# Substitutions in a minibinder against a DUF192 domain-containing protein

The binder covered a largely aromatic and hydrophobic surface, edged with basic residues, on a DUF192 domain-containing protein from Bdellovibrionales. All structures and binding outcomes described here were computed, and none came from an assay.

Target sequence: MKQMWNKTQNTVLVPHLEVATAFVDRGVGLLKRASLNEQEGLWINPCNSIHTFFMKFSIDCIFVTKDLVVDDLVENVAPWKVVFPRWRSRSVIELPSGSIRKSNVKKGDQLNVVS

Starting binder, 74 residues: DKKESPLGYDEENDLEMYVVQDKDKNTVTLVMEANGKRYEQTFDAKANQTDSKETRAKVKELFKAAGLEELFNQ

Predicted structure:
């Protein structure tokens, strides 16, 4: 239903975007996901830090500002890690490991949510 | 200086988690508040970067102390 679009590159970053808050979807309910397919991504808003406790697969993380400008890119985050806060960021997009490289998304890219 | 960052809230278990960084000591404290009580585990920020086993053990201790060990094994 929702997508994350990269306006700077005129490409679709996340074809099937799920929207979550840091509280509900990152709690116990998310512990049972076995995978995140190539077309899925989780946009956690508000959020400027994450953990991968209980996860069973690695992810890529895209930290974005309030205006959805890419602030930082963290590739291949293993399970059982804390990704420390990015204080300029207001939300995080979690993607399958390798997604940042495949999409060529860069710091400074302008993103947009499309429904 | 210490900074707090929310990590999540689980309504089913009335559980709130956040992390506190202490840059002077180079430590990270994982805090859990559940059922009106506060539990915490502190670890070296370097350990978080290098060995997931230590982080997992610390998180397990935290959940065990809070009486939520069953959630850890799901």
């Amino acid at each position: 239903m929702k997508q994350m679009w990269n306006k700077t590159q005129n490409t679709v970053l996340v074809p099937h975007l799920e929207v979550a808050t840091a509280f509900v979807d990152r709690g116990v309910g998310l512990l049972k996901r076995a995978s995140l397919n190539e077309q899925e991504g989780l946009w956690i808003n508000p959020c400027n830090s994450i953990h991968t406790f209980f996860m069973k697969f690695s992810i890529d993380c895209i930290f974005v500002t309030k205006d959805l400008v890419v602030d930082d890119l963290v590739e291949n985050v293993a399970p059982w890690k804390v990704v420390f806060p990015r204080w300029r960021s207001r939300s995080v997009i979690e993607l399958p490991s390798g997604s940042i490289r495949k999409s060529n998304v860069k710091k400074g890219d302008q993103l947009n949510v499309v429904s | 200086d210490k900074k707090e960052s929310p990590l999540g809230y689980d309504e089913e278990n009335d559980l709130e988690m956040y992390v506190v960084q202490d840059k002077d000591k180079n430590t990270v404290t994982l805090v859990m508040e559940a059922n009106g009580k506060r539990y915490e585990q502190t670890f070296d920020a370097k350990a978080n970067q290098t060995d997931s086993k230590e982080t997992r053990a610390k998180v397990k201790e935290l959940f065990k102390a809070a009486g939520l060990e069953e959630l850890f094994n799901q």

In the starting model, the binder's first strand lay against target F23, I50, H51 and W87. Its helices covered target F53, F54 and W80, and the loop before the first helix met target K81, V82 and F84. Each round introduced substitutions into the parent sequence, the best binder up to that point.

## Round 1: G8->A, S52->W, T55->V

Following these substitutions, the complex was predicted to be less stable, and the parent sequence was kept. The variant could not be placed reliably. In the parent, helix residue S52 hydrogen-bonded to the backbone of target P79, T55 touched target F53, and G8 grazed the surface. Tryptophan may have been too bulky at 52, although it was not tested alone.

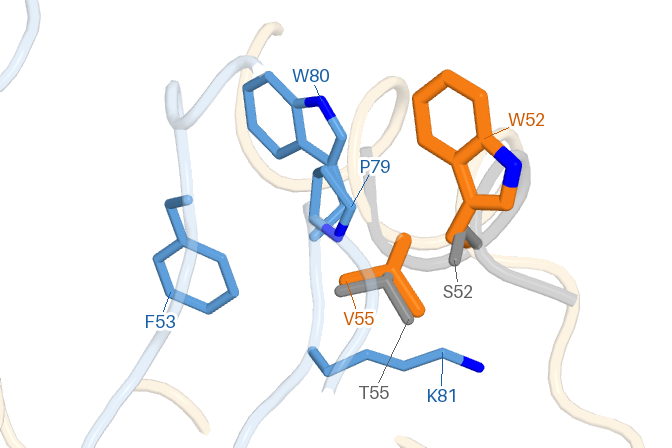
S52->W and T55->V overlaid on the parent pose near target F53, P79, W80 and K81, with old side chains gray, new ones orange and target residues blue. In every panel, a dashed line is a polar contact in that particular model; the text follows the consensus of the predictions, so the two can differ.

## Round 2: E11->L, L30->M, N48->H

The predicted effect was unfavorable for binding, and the variant was dropped. No dependable pose emerged. Binder E11 had lacked steady contacts, whereas binder L30 had rested on target F53 and binder N48 had hydrogen-bonded with target K81 and V82. Disturbing either of the latter positions could explain the result.

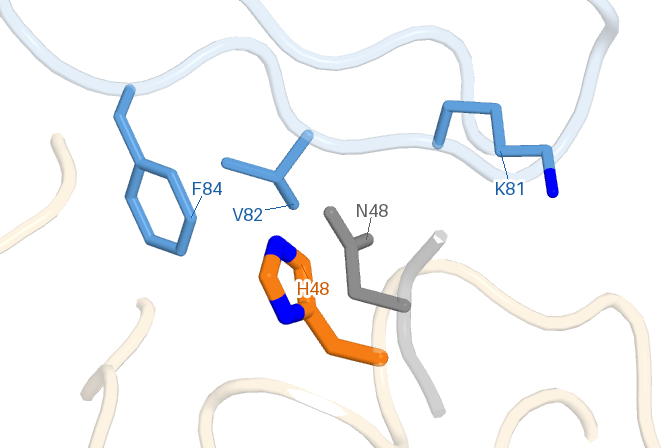
N48->H with target K81, V82 and F84.

## Round 3: G8->A, R56->K

With this pair, the binder was expected to bind about as tightly, and the parent sequence stood. The pose shifted, but A8 only brushed target F23, much as glycine had. In the first helix, K56 lay against target W80 as arginine had, suggesting that either long basic side chain suited the indole ring.

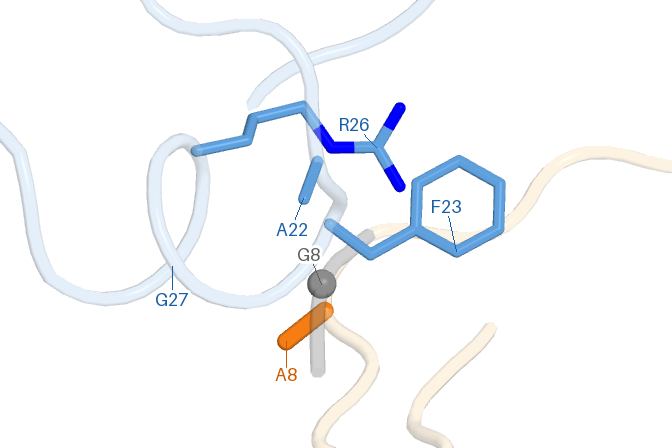
G8->A with target A22, F23, R26 and G27.

## Round 4: K3->M, Q49->E, D51->E

Following these substitutions, the modelled complex was about equally stable, so none was adopted. M3 preserved the contact with target W87. In the loop, E49 traded a backbone hydrogen bond to target K81 for a salt bridge with target R86, while E51 settled against K81. The pose moved and binder F72 left target F54, so gains and losses may have cancelled.

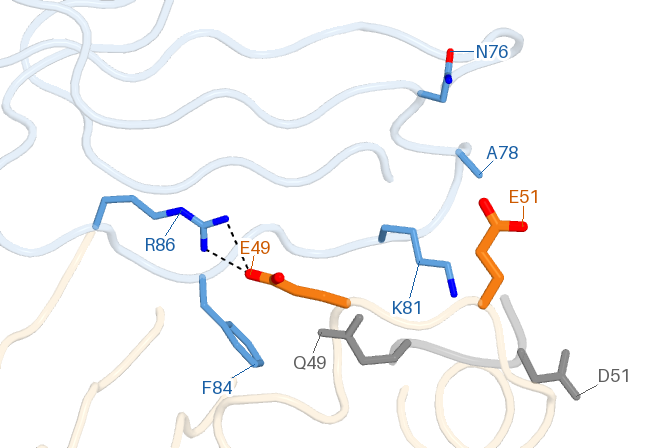
Q49->E and D51->E near target K81, F84 and R86.

## Round 5: Y9->L, V59->N

The computed effect was unfavorable for binding, and the parent sequence was retained. The variant's placement was uncertain. Y9 had met target F23 through both packing and a backbone hydrogen bond, and V59 had sat against target F53 and W80. Leucine removed an aromatic ring and asparagine put a polar amide at a hydrophobic contact, either of which may have been costly.

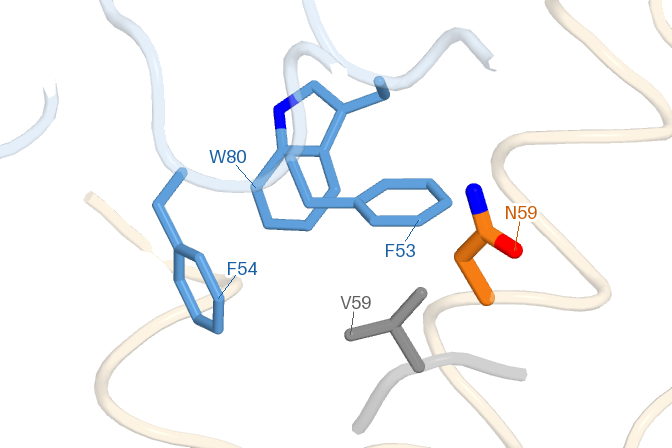
V59->N with target F53, F54 and W80.

## Round 6: Y9->L, E11->D, Q74->K

With these substitutions, the binder was expected to bind less tightly, and they were discarded. No trustworthy pose was obtained. E11 had made no lasting contact, and terminal Q74 had only skimmed target K32 and K56. Suspicion therefore fell on the loss of Y9, though a new lysine near those target lysines might also have been repelled.

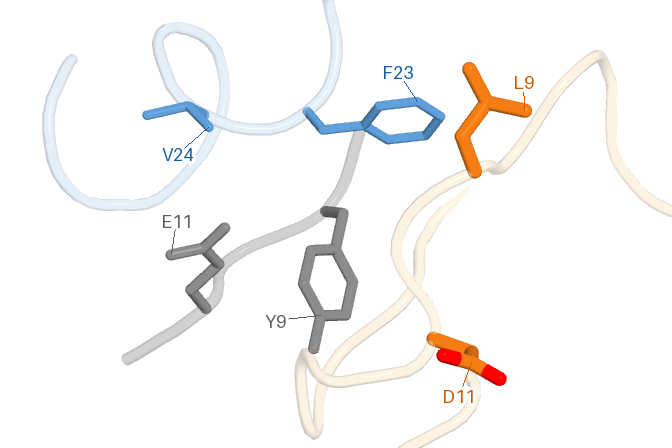
Y9->L and E11->D overlaid on the parent pose near target F23 and V24.

## Round 7: Y9->E, E11->N, S52->L

Following this set, the predicted complex was less stable, leaving the parent sequence in place. The binding geometry was unresolved. The variant replaced the ring facing target F23 with a charge and again enlarged position 52 beside target P79 and K81. Both were plausible liabilities.

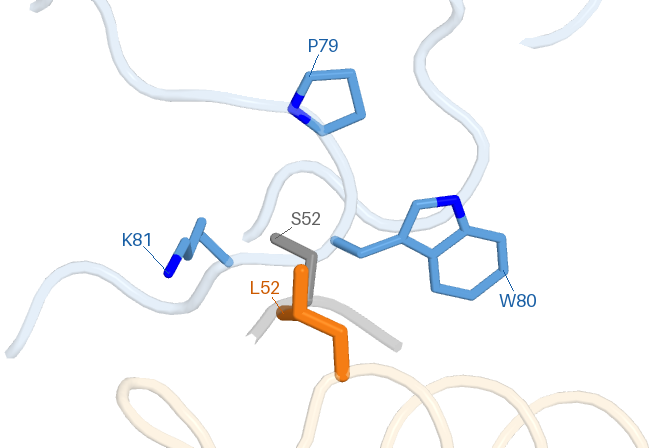
S52->L with target P79, W80 and K81.

## Round 8: G8->E, S52->A

The predicted effect was strongly favorable for binding, and the variant became the parent sequence. Where glycine had hardly reached the target, E8 hydrogen-bonded to target H51. A52 gave up serine's hydrogen bond to target P79 and nestled against target W80 and K81.

The pose shifted, bringing binder S5 onto target W87 and binder L15 onto target L30, while binder N48 left target V82. A new polar anchor and a small nonpolar helix residue may have seated the binder better, but their contributions were not separated.

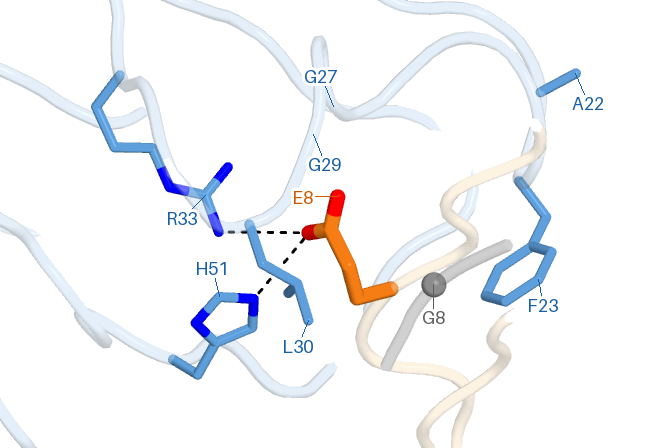
G8->E with target F23, G29, L30, R33 and H51.

## Round 9: Q21->Y, T50->Q, R56->Y

With these substitutions, the binder was expected to bind far less tightly, and the parent sequence was kept. No convincing pose was found. Q21 had hydrogen-bonded to target W87, and R56 had lain on target W80. Loop residue T50 had bonded to the backbone of target V82 and touched target F84, a close fit that a longer glutamine may have disrupted.

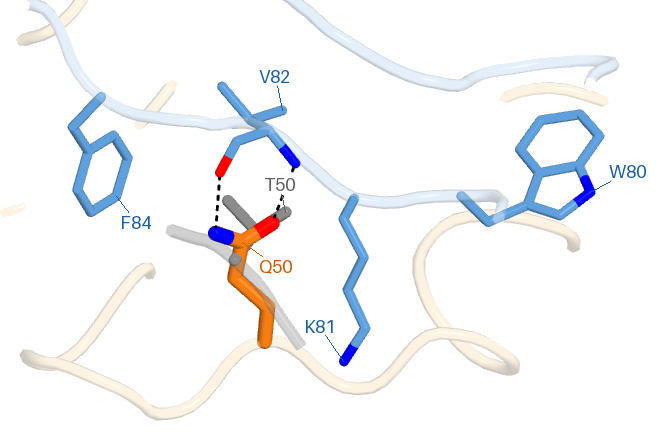
T50->Q with target W80, K81, V82 and F84.

## Round 10: E16->T, Q49->L, V59->I

Following these substitutions, the complex was predicted to be much less stable, and they were rejected. The model gave no reliable placement. E16 had no steady partner, but Q49 had hydrogen-bonded to target K81, which a leucine side chain cannot do. Isoleucine at 59 may also have crowded target F53 and W80.

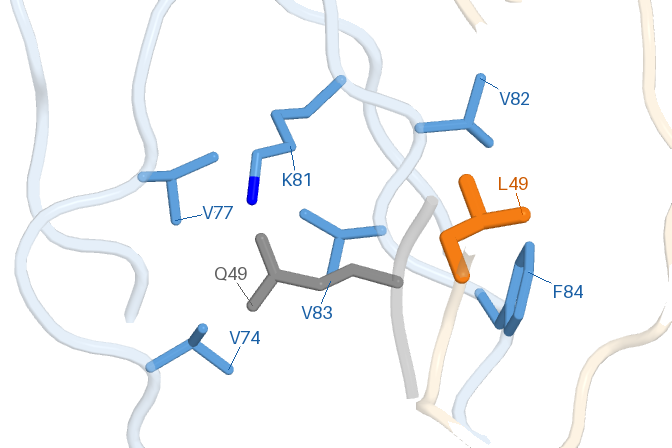
Q49->L overlaid on the parent pose near target K81, V82 and V83.

## Round 11: K3->P, Y9->F

The computed effect was strongly unfavorable for binding, so the parent sequence remained. F9 still touched target F23, but P3 lost the contact with target W87. Nearby binder S5 also separated from target N48, P85 and W87. Proline, which lacks a backbone NH, may have distorted the first strand, although a role for the missing tyrosine hydroxyl was not excluded.

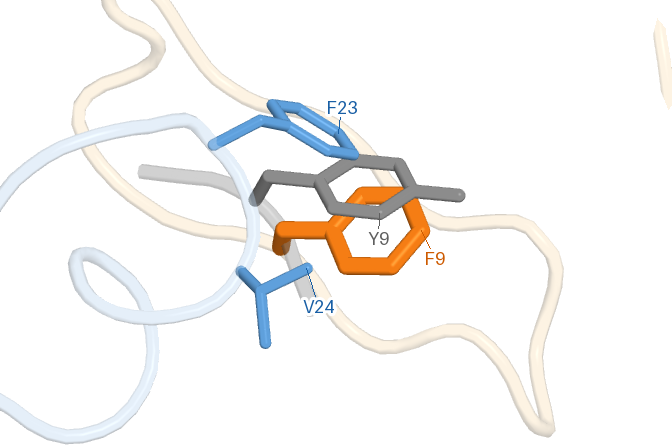
Y9->F with target F23 and V24.

## Round 12: K3->R, N48->K, R56->K

With these substitutions, the binder was expected to bind more tightly, and all were carried into a new parent sequence. R3 and K56 maintained the contacts with target W87 and W80, respectively. K48 kept asparagine's backbone hydrogen bonds with target F84 and R86, while adding a salt bridge to target D72 and packing against R86. Binder D10 also engaged target G29 and L30. The salt bridge was a plausible source of the gain, though it was not isolated.

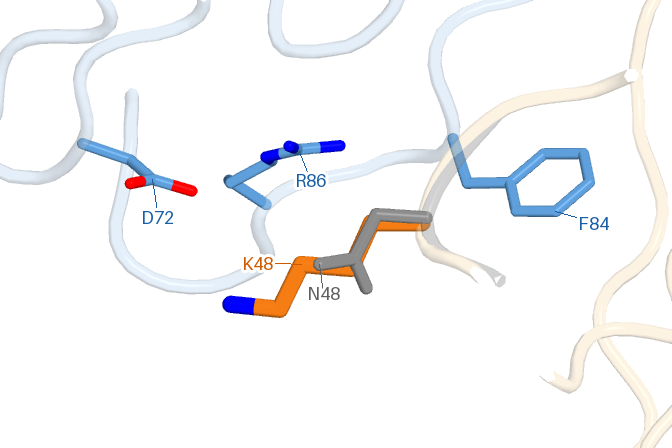
N48->K with target D72, F84 and R86.

## Round 13: R3->G, E8->A, Q49->S

Following these substitutions, the modelled complex was less stable, and the parent sequence was retained. G3 scarcely reached target W87, and A8 lost both the hydrogen bond to target H51 and close contact with target L30. S49 still hydrogen-bonded to target K81 but no longer packed against it. The shorter residues apparently lacked the necessary reach.

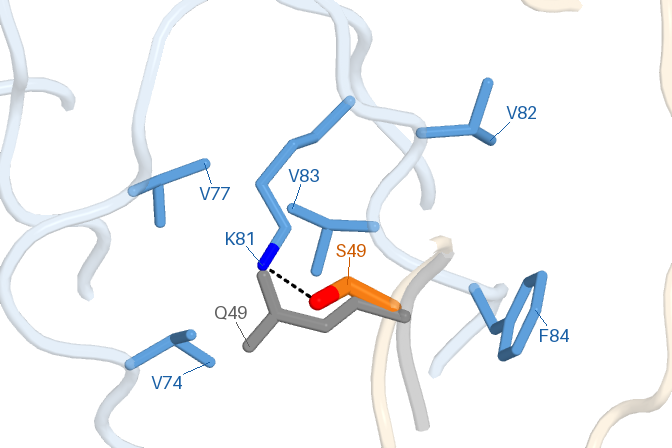
Q49->S with target K81, V82 and V83.

## Round 14: R3->V, D10->F, V28->L

The predicted effect was strongly unfavorable for binding, and the variant was set aside. V3 lost target W87, as did binder S5. F10 touched target L31 but forfeited aspartate's hydrogen bond to the backbone of target L30. In the third strand, L28 added target V82 to its contact with F84. The new hydrophobic contacts seemingly failed to offset the losses along the first strand.

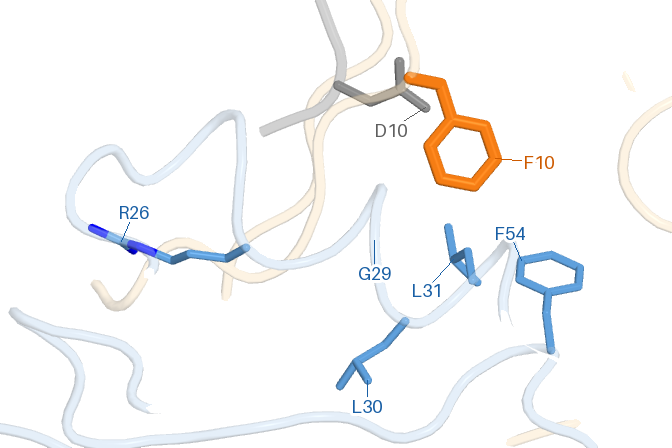
D10->F with target G29, L30 and L31.

## Round 15: E12->V, V28->K, Q49->R

With these substitutions, the binder was expected to bind much less tightly, and none was kept. V12 abolished a loop salt bridge with target K32, while K28 stayed against target F84. R49 lost glutamine's contacts with target K81 and V83, perhaps through repulsion from the lysine. The pose shifted, pulling binder R3 off target W87.

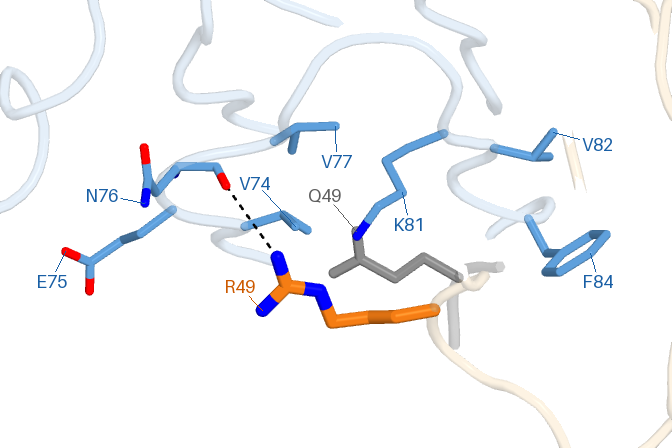
Q49->R with target E75, N76, K81 and V82.

## Round 16: L7->N, A47->L, Q49->M

Following these substitutions, the predicted complex was far less stable, and the parent sequence stood. L7 had fitted among target S49, I50, H51 and V82, whereas N7 hydrogen-bonded with target A22 and F23 in a shifted pose. L47, like alanine, only grazed target F84. M49 kept its packing but lost the hydrogen bond to target K81. Removing the hydrophobic anchor at 7 may have let the strand slip.

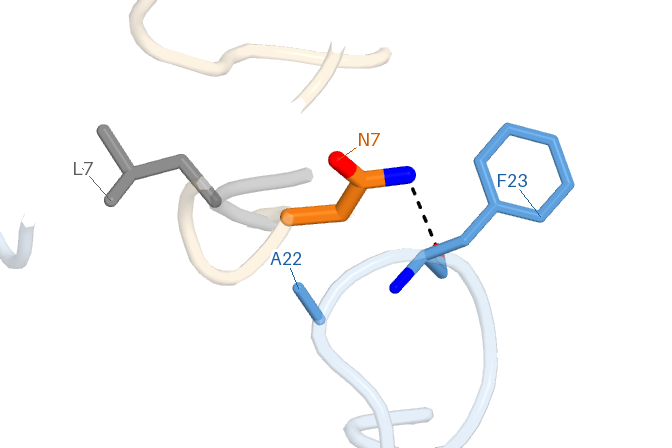
L7->N near target A22 and F23, with the parent overlaid on the new pose.

## Round 17: E8->G, Q21->Y, K48->G

The computed effect was unfavorable for binding, and the variant was not adopted. G8 formed a backbone hydrogen bond with target R26 but lost target H51. Y21 touched target W87 without glutamine's hydrogen bond. G48 retained the backbone bonds but lost the salt bridge to target D72. Together, these changes suggested that the polar side chains had been contributing.

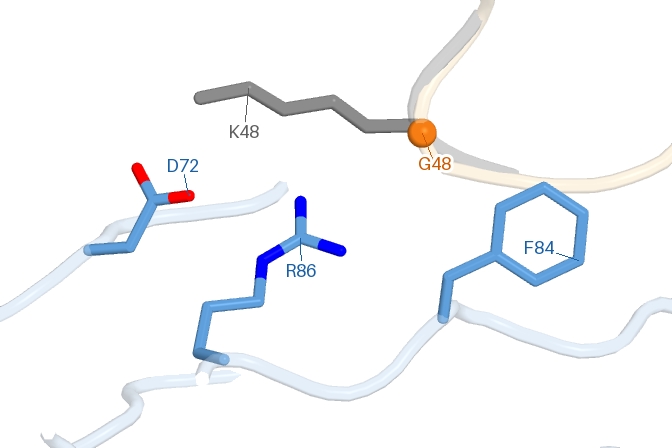
K48->G with target D72, F84 and R86.

## The best design and the target's preferences

The best design came from round 12 and carried K3->R, G8->E, N48->K, S52->A and R56->K. It was predicted to bind far better than the starting binder, with a confidently modelled interface.

Final binder: DKRESPLEYDEENDLEMYVVQDKDKNTVTLVMEANGKRYEQTFDAKAKQTDAKETKAKVKELFKAAGLEELFNQ

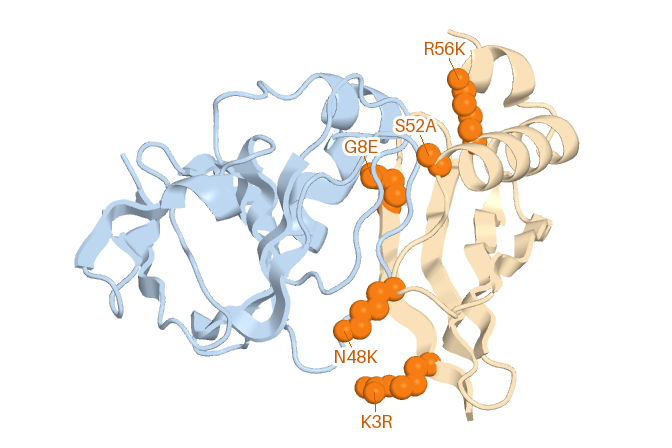
The final complex, with the target pale blue, the binder pale orange and side chains that differ from the start as orange spheres.

Because substitutions were made in groups, preferences at individual positions remained inferences. The predictions favored a hydrophobic core, with binder L7 against target I50 and H51, and binder M17, L30, V59, F63 and F72 covering target F53, F54 and W80. They also favored long side chains at binder positions 3 and 56, lying on target W87 and W80, and a small one at 52.

Around this core, the models favored polar residues matched to specific partners: binder E8 with target H51, D10 with the target L30 backbone, E12 with target K32, Q21 with target W87, K48 with target D72, Q49 with target K81 and T50 with the target V82 backbone.

The predictions argued against bulk at binder position 52, proline or short residues at 3, a polar residue at 7, and hydrophobic or basic residues at 49. Every variant that replaced binder Y9, V28 or V59 also fared worse, so the predictions favored leaving those residues intact.